# Fitting a minibinder to sporulation protein YqfC

The surface to be covered is a patch of β-strands, bordered by loops and a little helix, on sporulation protein YqfC from unclassified Lachnospiraceae. It mixes hydrophobic, polar and charged side chains.

Target sequence: MRERITDQLQLPTDIMLGAAILTLSDNRILKVENVQGILGCDEKQIRIMTKHFRITIYGTALMVVSYSRDEVLIKGMIDELHYTSREDGA

The binder has 69 residues in two helices, and at first it has no dependable modeled position on the target.

Starting sequence: SEEEERKKYKYLARQFLQELFFMEFETTEELNRAEKEGDKEKAEILEEILDILDIMIRFLLFIIEILEN

Folding the sequences together gives this model.
Amino acid sequence: MRERITDQLQLPTDIMLGAAILTLSDNRILKVENVQGILGCDEKQIRIMTKHFRITIYGTALMVVSYSRDEVLIKGMIDELHYTSREDGA
Amino acid sequence: SEEEERKKYKYLARQFLQELFFMEFETTEELNRAEKEGDKEKAEILEEILDILDIMIRFLLFIIEILEN
Repeated sequence: MRERITDQLQLPTDIMLGAAILTLSDNRILKVENVQGILGCDEKQIRIMTKHFRITIYGTALMVVSYSRDEVLIKGMIDELHYTSREDGA
Repeated sequence: SEEEERKKYKYLARQFLQELFFMEFETTEELNRAEKEGDKEKAEILEEILDILDIMIRFLLFIIEILEN
């Protein structure tokens, strides 16, 4: 019991650096968790910064419809999700 | 026409929203730096700025939703 509380207070750095979590419902609704910020948004693309990646959402009629400190909800017609390292790999 | 004006205001609101999101990201980076340097007074000011940006973003999201209907 007490060891669980101690472990919770000493969360491993790798877990706290964990992946952005994307939950896609059909091709119309996308939730992204563990978001650090939104770099740009328009109807055709939304770019999101996470700890390890820039994530670019491509589509049409894209819109941020809800947002919180580390979570973003996006609606629209989603065509493609593209992960780019924070260093340009192209 | 009324529809053309709604499209115009929606477009402007989305442009402003993009600016606010970018400002929030930049202000967050500056806050992290102030905390790293131990500058508590600067950090408090930056947190207040972030609170204002959050209110503006939420209001703008609400406005955009209304303009869609």

All structures and binding outcomes here are computed, and none has been tested by experiment. Each candidate makes substitutions in the parent sequence, the best binder so far, and replaces it only by improving on it.

## 1. F25→Y, E47→S, D54→I and L61→I

Q: Tell me whether these four substitutions affect predicted binding.

A: They seem to: it improves, and a defined pose appears. Binder Y25 lies against target Q36 and M49 and hydrogen-bonds to target R86, while binder S47 hydrogen-bonds to target R69. I54 covers target Y67, S68 and R69, and I61 meets target V64 and V65. Replacing an acid with a hydrophobic side chain at 54 plausibly eases burial, but no substitution can be credited alone. All four are kept.

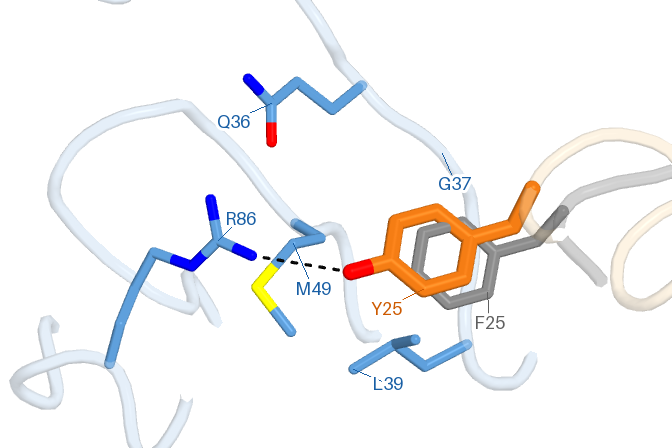
F25→Y, with the old side chain gray, the new one orange, and target Q36, L39, M49 and R86 blue. In every panel, a dashed line is a polar contact in that particular model; the description keeps to bonds found in a majority of the models.

## 2. E24→M and D51→M

Q: Is this candidate expected to bind worse than the parent sequence?

A: Yes, far worse, and its pose becomes uncertain. Binder E24 hydrogen-bonds to target Y67 in the parent, and D51 forms a salt bridge with target R69. Methionine is a poor stand-in for either carboxylate, which may explain the loss.

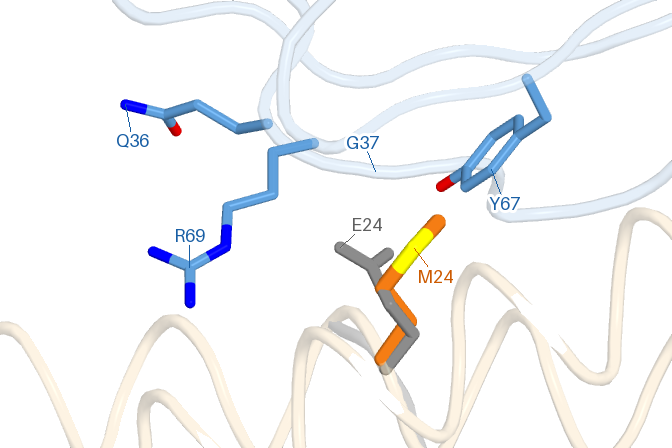
E24→M laid onto the parent's pose, near target Q36, Y67 and R69.

## 3. D51→K and R58→W

Q: True or false: this pair would outperform the parent sequence in modeled binding.

A: False, it would underperform, with no reliable placement. Lysine puts a positive charge where the parent pairs with target R69. Tryptophan replaces an arginine that lies along target Y67 and bonds to its backbone. Repulsion, bulk or both could be responsible.

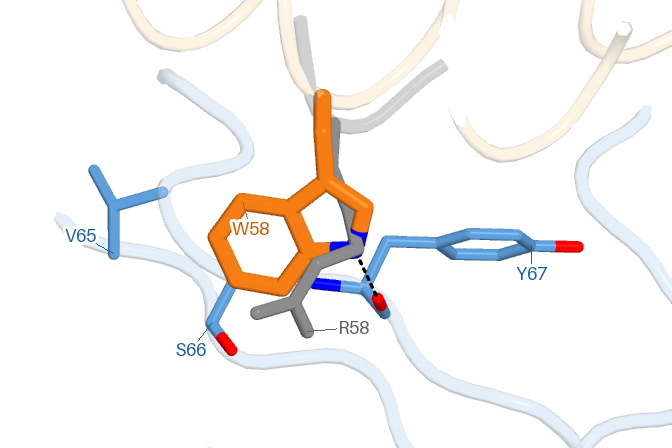
R58→W beside target V65, S66 and Y67.

## 4. F21→N, E24→H and E68→A

Q: Do these substitutions compromise predicted binding?

A: Yes, severely, and no clear pose remains. In the parent, F21 rests on target I38 and Y67, and E24 bonds to that same tyrosine. Disturbing both probably outweighs any relief from removing binder E68, an acid close to target E43.

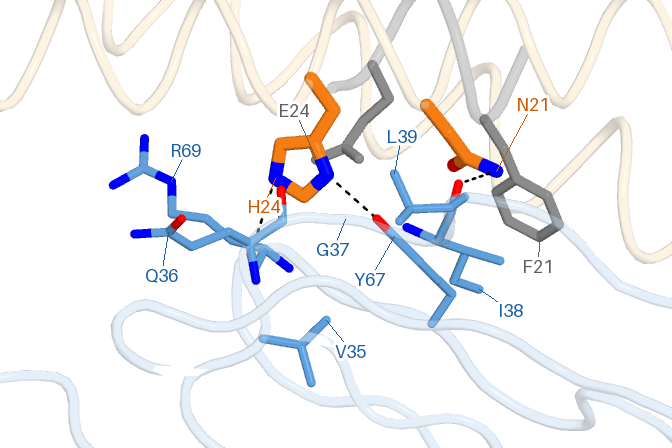
E24→H and F21→N near target I38, Y67 and R69.

## 5. Q18→Y and L31→V

Q: Where does this candidate land relative to the parent sequence?

A: Below it in predicted binding. Binder Q18 hydrogen-bonds to the backbone of target L39 and C41, whereas tyrosine merely leans on target G40. V31 gives up a faint touch on target R69, and the salt bridge from binder R14 to target E43 also goes. The exposed backbone seems to prefer an amide partner.

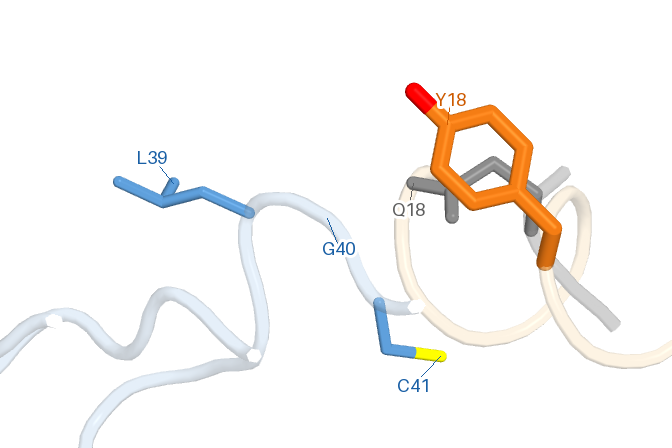
Q18→Y beside target L39, G40 and C41.

## 6. Q18→F, L31→D and D51→Q

Q: Tell me whether this trio changes modeled binding.

A: It seems to: binding weakens greatly, and the pose is unresolved. Phenylalanine cannot make glutamine's bonds to the target backbone, and neutral Q51 cannot form a salt bridge with target R69. Binder L31 only grazes that arginine in the parent, so its part is unclear.

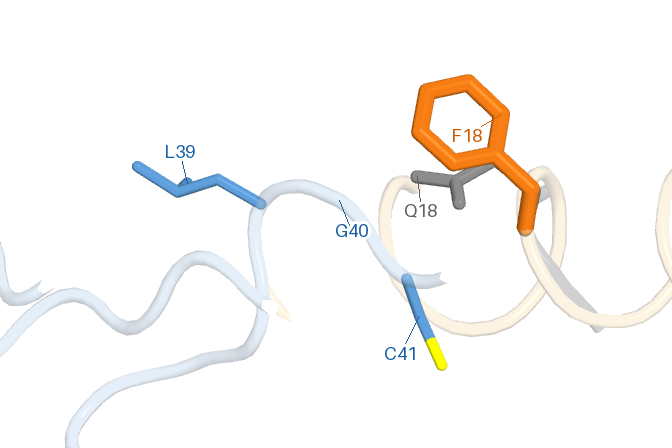
Q18→F near target L39, G40 and C41.

## 7. E24→D

Q: Is the E24→D candidate predicted to bind worse than the parent sequence?

A: No, better, and D24 is carried forward. Like glutamate, aspartate touches and hydrogen-bonds to target Y67. Binder F21 now reaches target V64 and binder Y25 reaches target L39, although R14 loses its bridge to target E43. An acid shorter by one carbon may let the first helix settle more snugly.

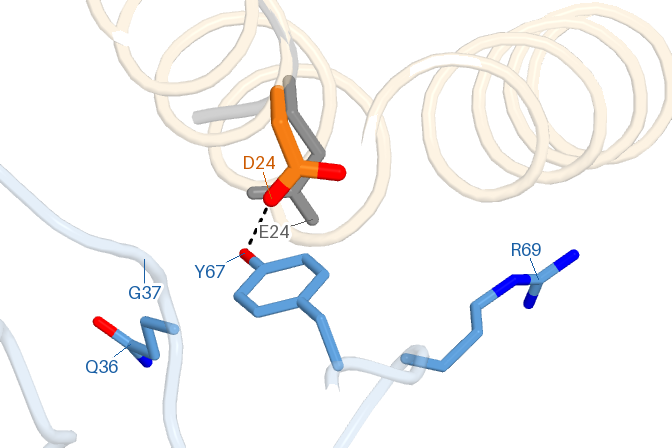
E24→D among target Q36, G37, Y67 and R69.

## 8. Y25→F and D51→E

Q: True or false: these substitutions would improve on the parent's computed binding.

A: False, they would weaken it. F25 keeps the ring packing but lacks the hydroxyl that bonds to target R86. E51 keeps the charge yet loses target R69, and binder S47 loses its bonds to that arginine too. Exact polar geometry appears to matter, though either substitution could dominate.

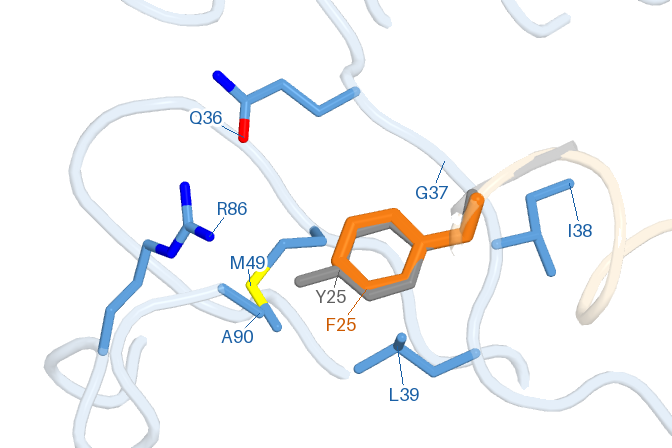
Y25→F among target Q36, L39, M49 and R86.

## 9. F21→L and E65→R

Q: Does this pair compromise predicted binding?

A: Yes, greatly. The smaller L21 no longer reaches target V64, and binder Q18 loses its bond to the backbone of target L39. R65 packs more fully on target M63 and V65, and binder R14 regains its bridge to target E43. These mixed changes do not readily explain so large a drop.

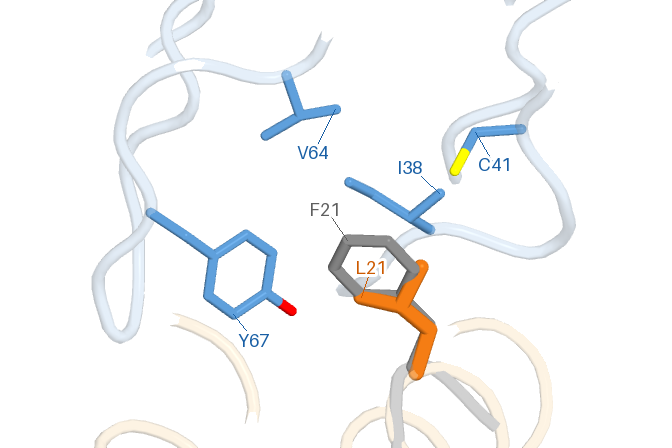
F21→L among target I38, C41, V64 and Y67.

## 10. Q18→K and I57→R

Q: Where does this candidate's modeled binding fall relative to the parent's?

A: Far below it, without a trustworthy pose. Lysine replaces the amide that bonds to the target backbone, and arginine replaces a hydrophobic contact with target Y67. Burying either charge is probably costly.

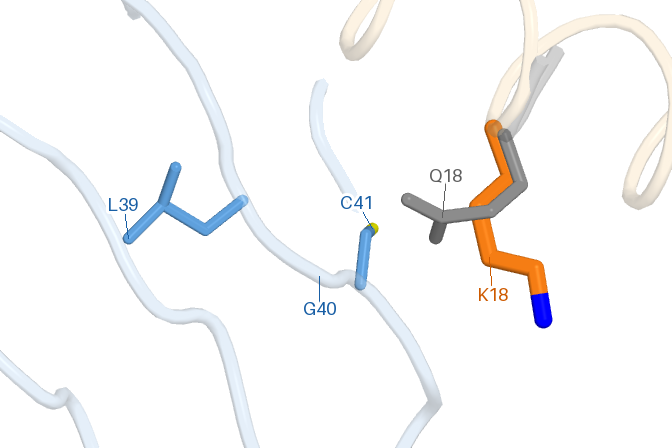
Q18→K laid onto the parent's pose, beside target L39, G40 and C41.

## 11. I57→F

Q: Tell me whether I57→F affects predicted binding.

A: It seems to: binding weakens sharply, and the binder finds no definite seat. Isoleucine packs against target Y67 in the parent. Phenylalanine is also hydrophobic, so this lone substitution points to size or shape as the difficulty.

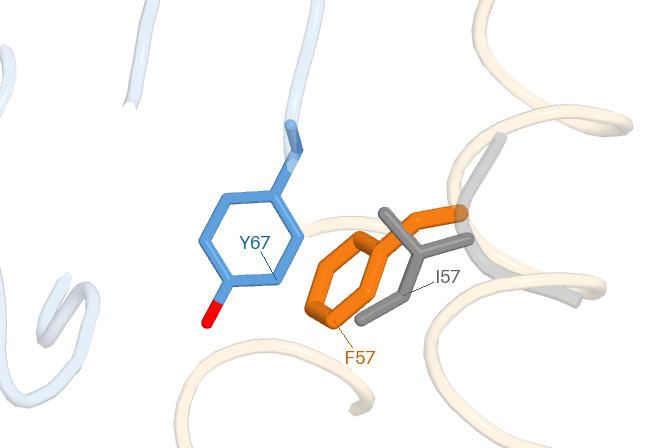
I57→F beside target Y67.

## 12. I61→Y

Q: Is the I61→Y candidate expected to bind worse than the parent sequence?

A: Yes, far worse, with its placement in doubt. Binder I61 fits against target V64 and V65. A long ring with a polar tip probably cannot occupy the same space over those valines.

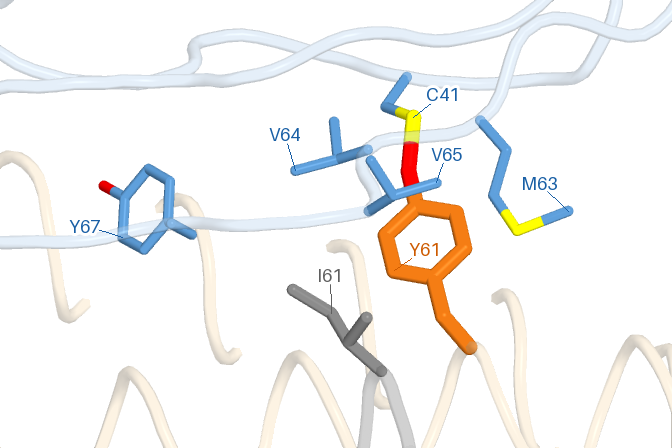
I61→Y near target M63, V64, V65 and Y67.

## 13. E65→M and E68→S

Q: True or false: this candidate would outperform the parent sequence in predicted binding.

A: True, and both substitutions stay. M65 packs against target V65, which the glutamate only brushes. Binder S68 gives up the contact with target M63. The gain may come from a better hydrophobic match at 65, less negative charge near target E43, or both.

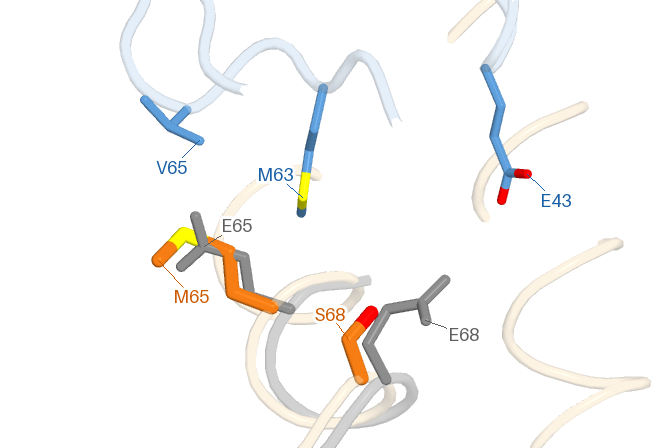
E65→M and E68→S near target E43, M63 and V65.

## 14. Q18→N and R58→N

Q: Do the two asparagines compromise modeled binding?

A: No, they improve it and join the parent sequence. N18 keeps the bond to the backbone of target C41, though not the one to target L39. N58 hydrogen-bonds to the backbone of target Y67, a residue that R58 by now hardly touches. Short amides seem well suited to these strands, although their contributions are not separated.

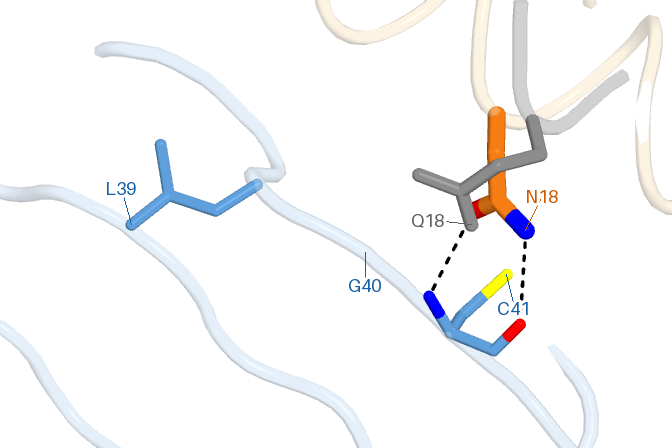
Q18→N beside target L39, G40 and C41.

## 15. D51→Y and N58→M

Q: Where does this pair land relative to the parent sequence?

A: Far below it in predicted binding. Y51 makes no lasting contact, so the salt bridge to target R69 disappears, along with binder S47's bonds to it. M58 loses the backbone bond and only skims target Y67. Losing these polar anchors likely accounts for the fall.

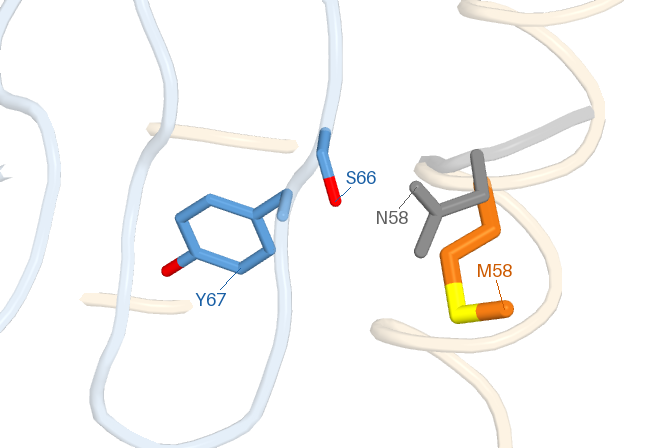
N58→M beside target S66 and Y67.

## 16. Y9→L, R14→Y and E29→M

Q: Tell me whether these three alter computed binding.

A: They seem to: it improves, and all are kept. Y14 spreads over target C41, D42 and E43, while binder K10 takes over the salt bridge to E43. M29 trades a bridge with target R86 for packing on target Q36. Position 9 stays out of steady contact, and binder F21 slips off target V64. Broader packing at the rim may be the benefit.

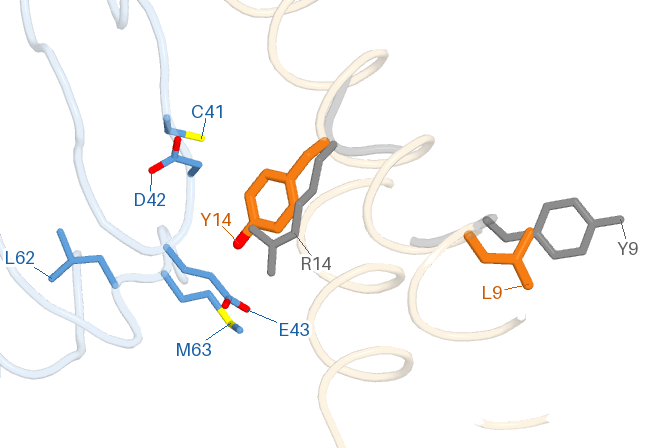
R14→Y and Y9→L, with target C41, D42 and E43.

## 17. I57→W and S68→L

Q: Is this candidate predicted to bind worse than the parent sequence?

A: Yes, much worse. W57 touches target Y67 and even bonds to its backbone, but binder N58 loses its own bond there, and I54 comes off target Y67 and S68. Binder L68 has no steady partner, though binder I64 gains target M63. As with phenylalanine, a ring at 57 seems too bulky.

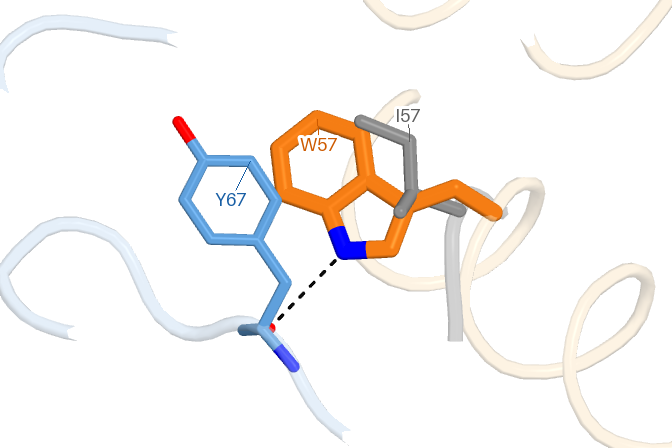
I57→W beside target Y67.

## 18. N18→Y and N32→Q

Q: Do these substitutions compromise expected binding?

A: Yes, they do. Y18 still rests on target G40 but forfeits the bond to the backbone of target C41, and binder Y14 loses target D42. Position 32 only grazes target Q36 either way, so the missing amide at 18 is the likelier cause.

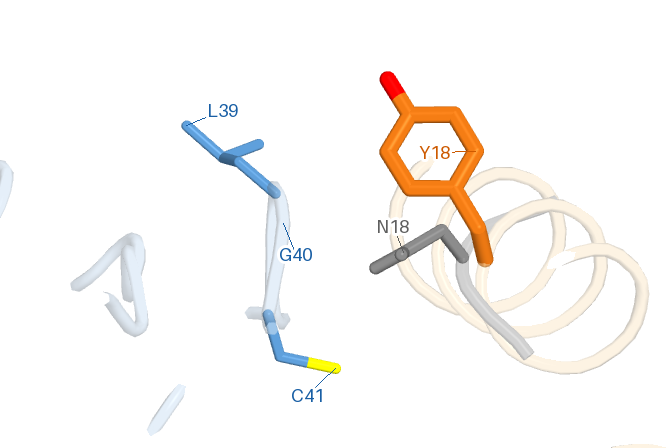
N18→Y beside target L39, G40 and C41.

## 19. F21→W and S68→D

Q: True or false: this pair would beat the parent sequence in modeled binding.

A: False, it would fall far short. W21 keeps the contacts with target I38, C41 and Y67 and adds target V64, while D68 puts a negative charge beside target E43. Repulsion or crowding by the larger ring could outweigh the added contact.

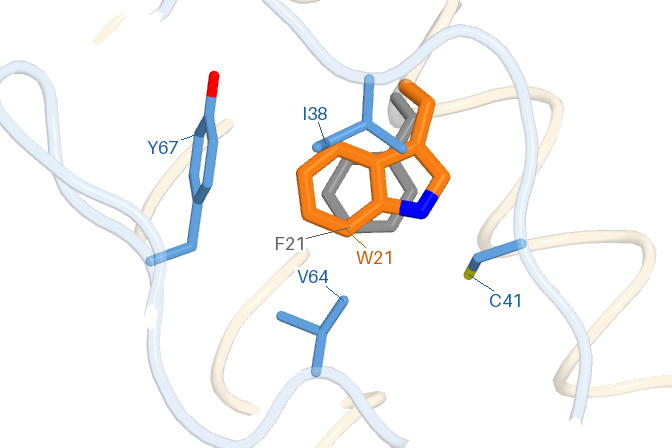
F21→W among target I38, C41, V64 and Y67.

## What the target asks of a binder

Candidate 16 is the best overall, with a confidently modeled interface and far better predicted binding than the start. It gathers the substitutions of candidates 1, 7, 13, 14 and 16.

Final sequence: SEEEERKKLKYLAYQFLNELFFMDYETTMELNRAEKEGDKEKAEILSEILDILIIMINFLIFIIMILSN

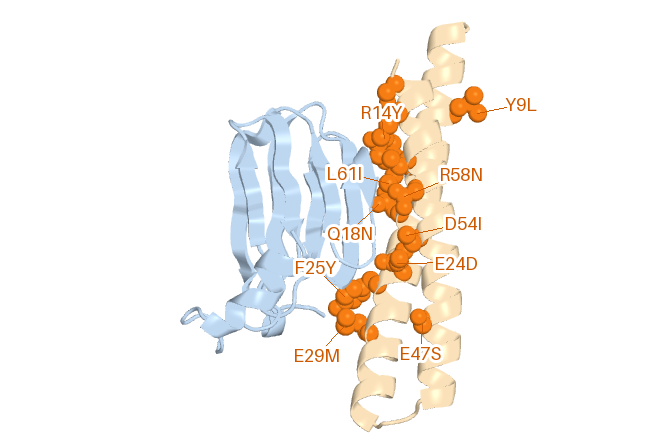
The final complex, with the target pale blue, the binder pale orange, and side chains that differ from the start as orange spheres.

The predictions favor a closely fitted hydrophobic center: binder F21, I54 and I57 around target Y67, with I61 and M65 along target M63 to V65. Binder Y14, Y25 and M29 extend the packing outward.

Around that center they favor polar groups with the proper reach. Binder D24 bonds to target Y67, S47 and D51 hold target R69, Y25 bonds to target R86, and K10 pairs with target E43. Short amides at 18 and 58 meet the target backbone.

They disfavor aromatic rings at binder 57 and 61, as single substitutions show. On the less direct evidence of combined substitutions, they also disfavor replacing F21 or D51, losing the amide at 18, and placing an acid at 68 near target E43.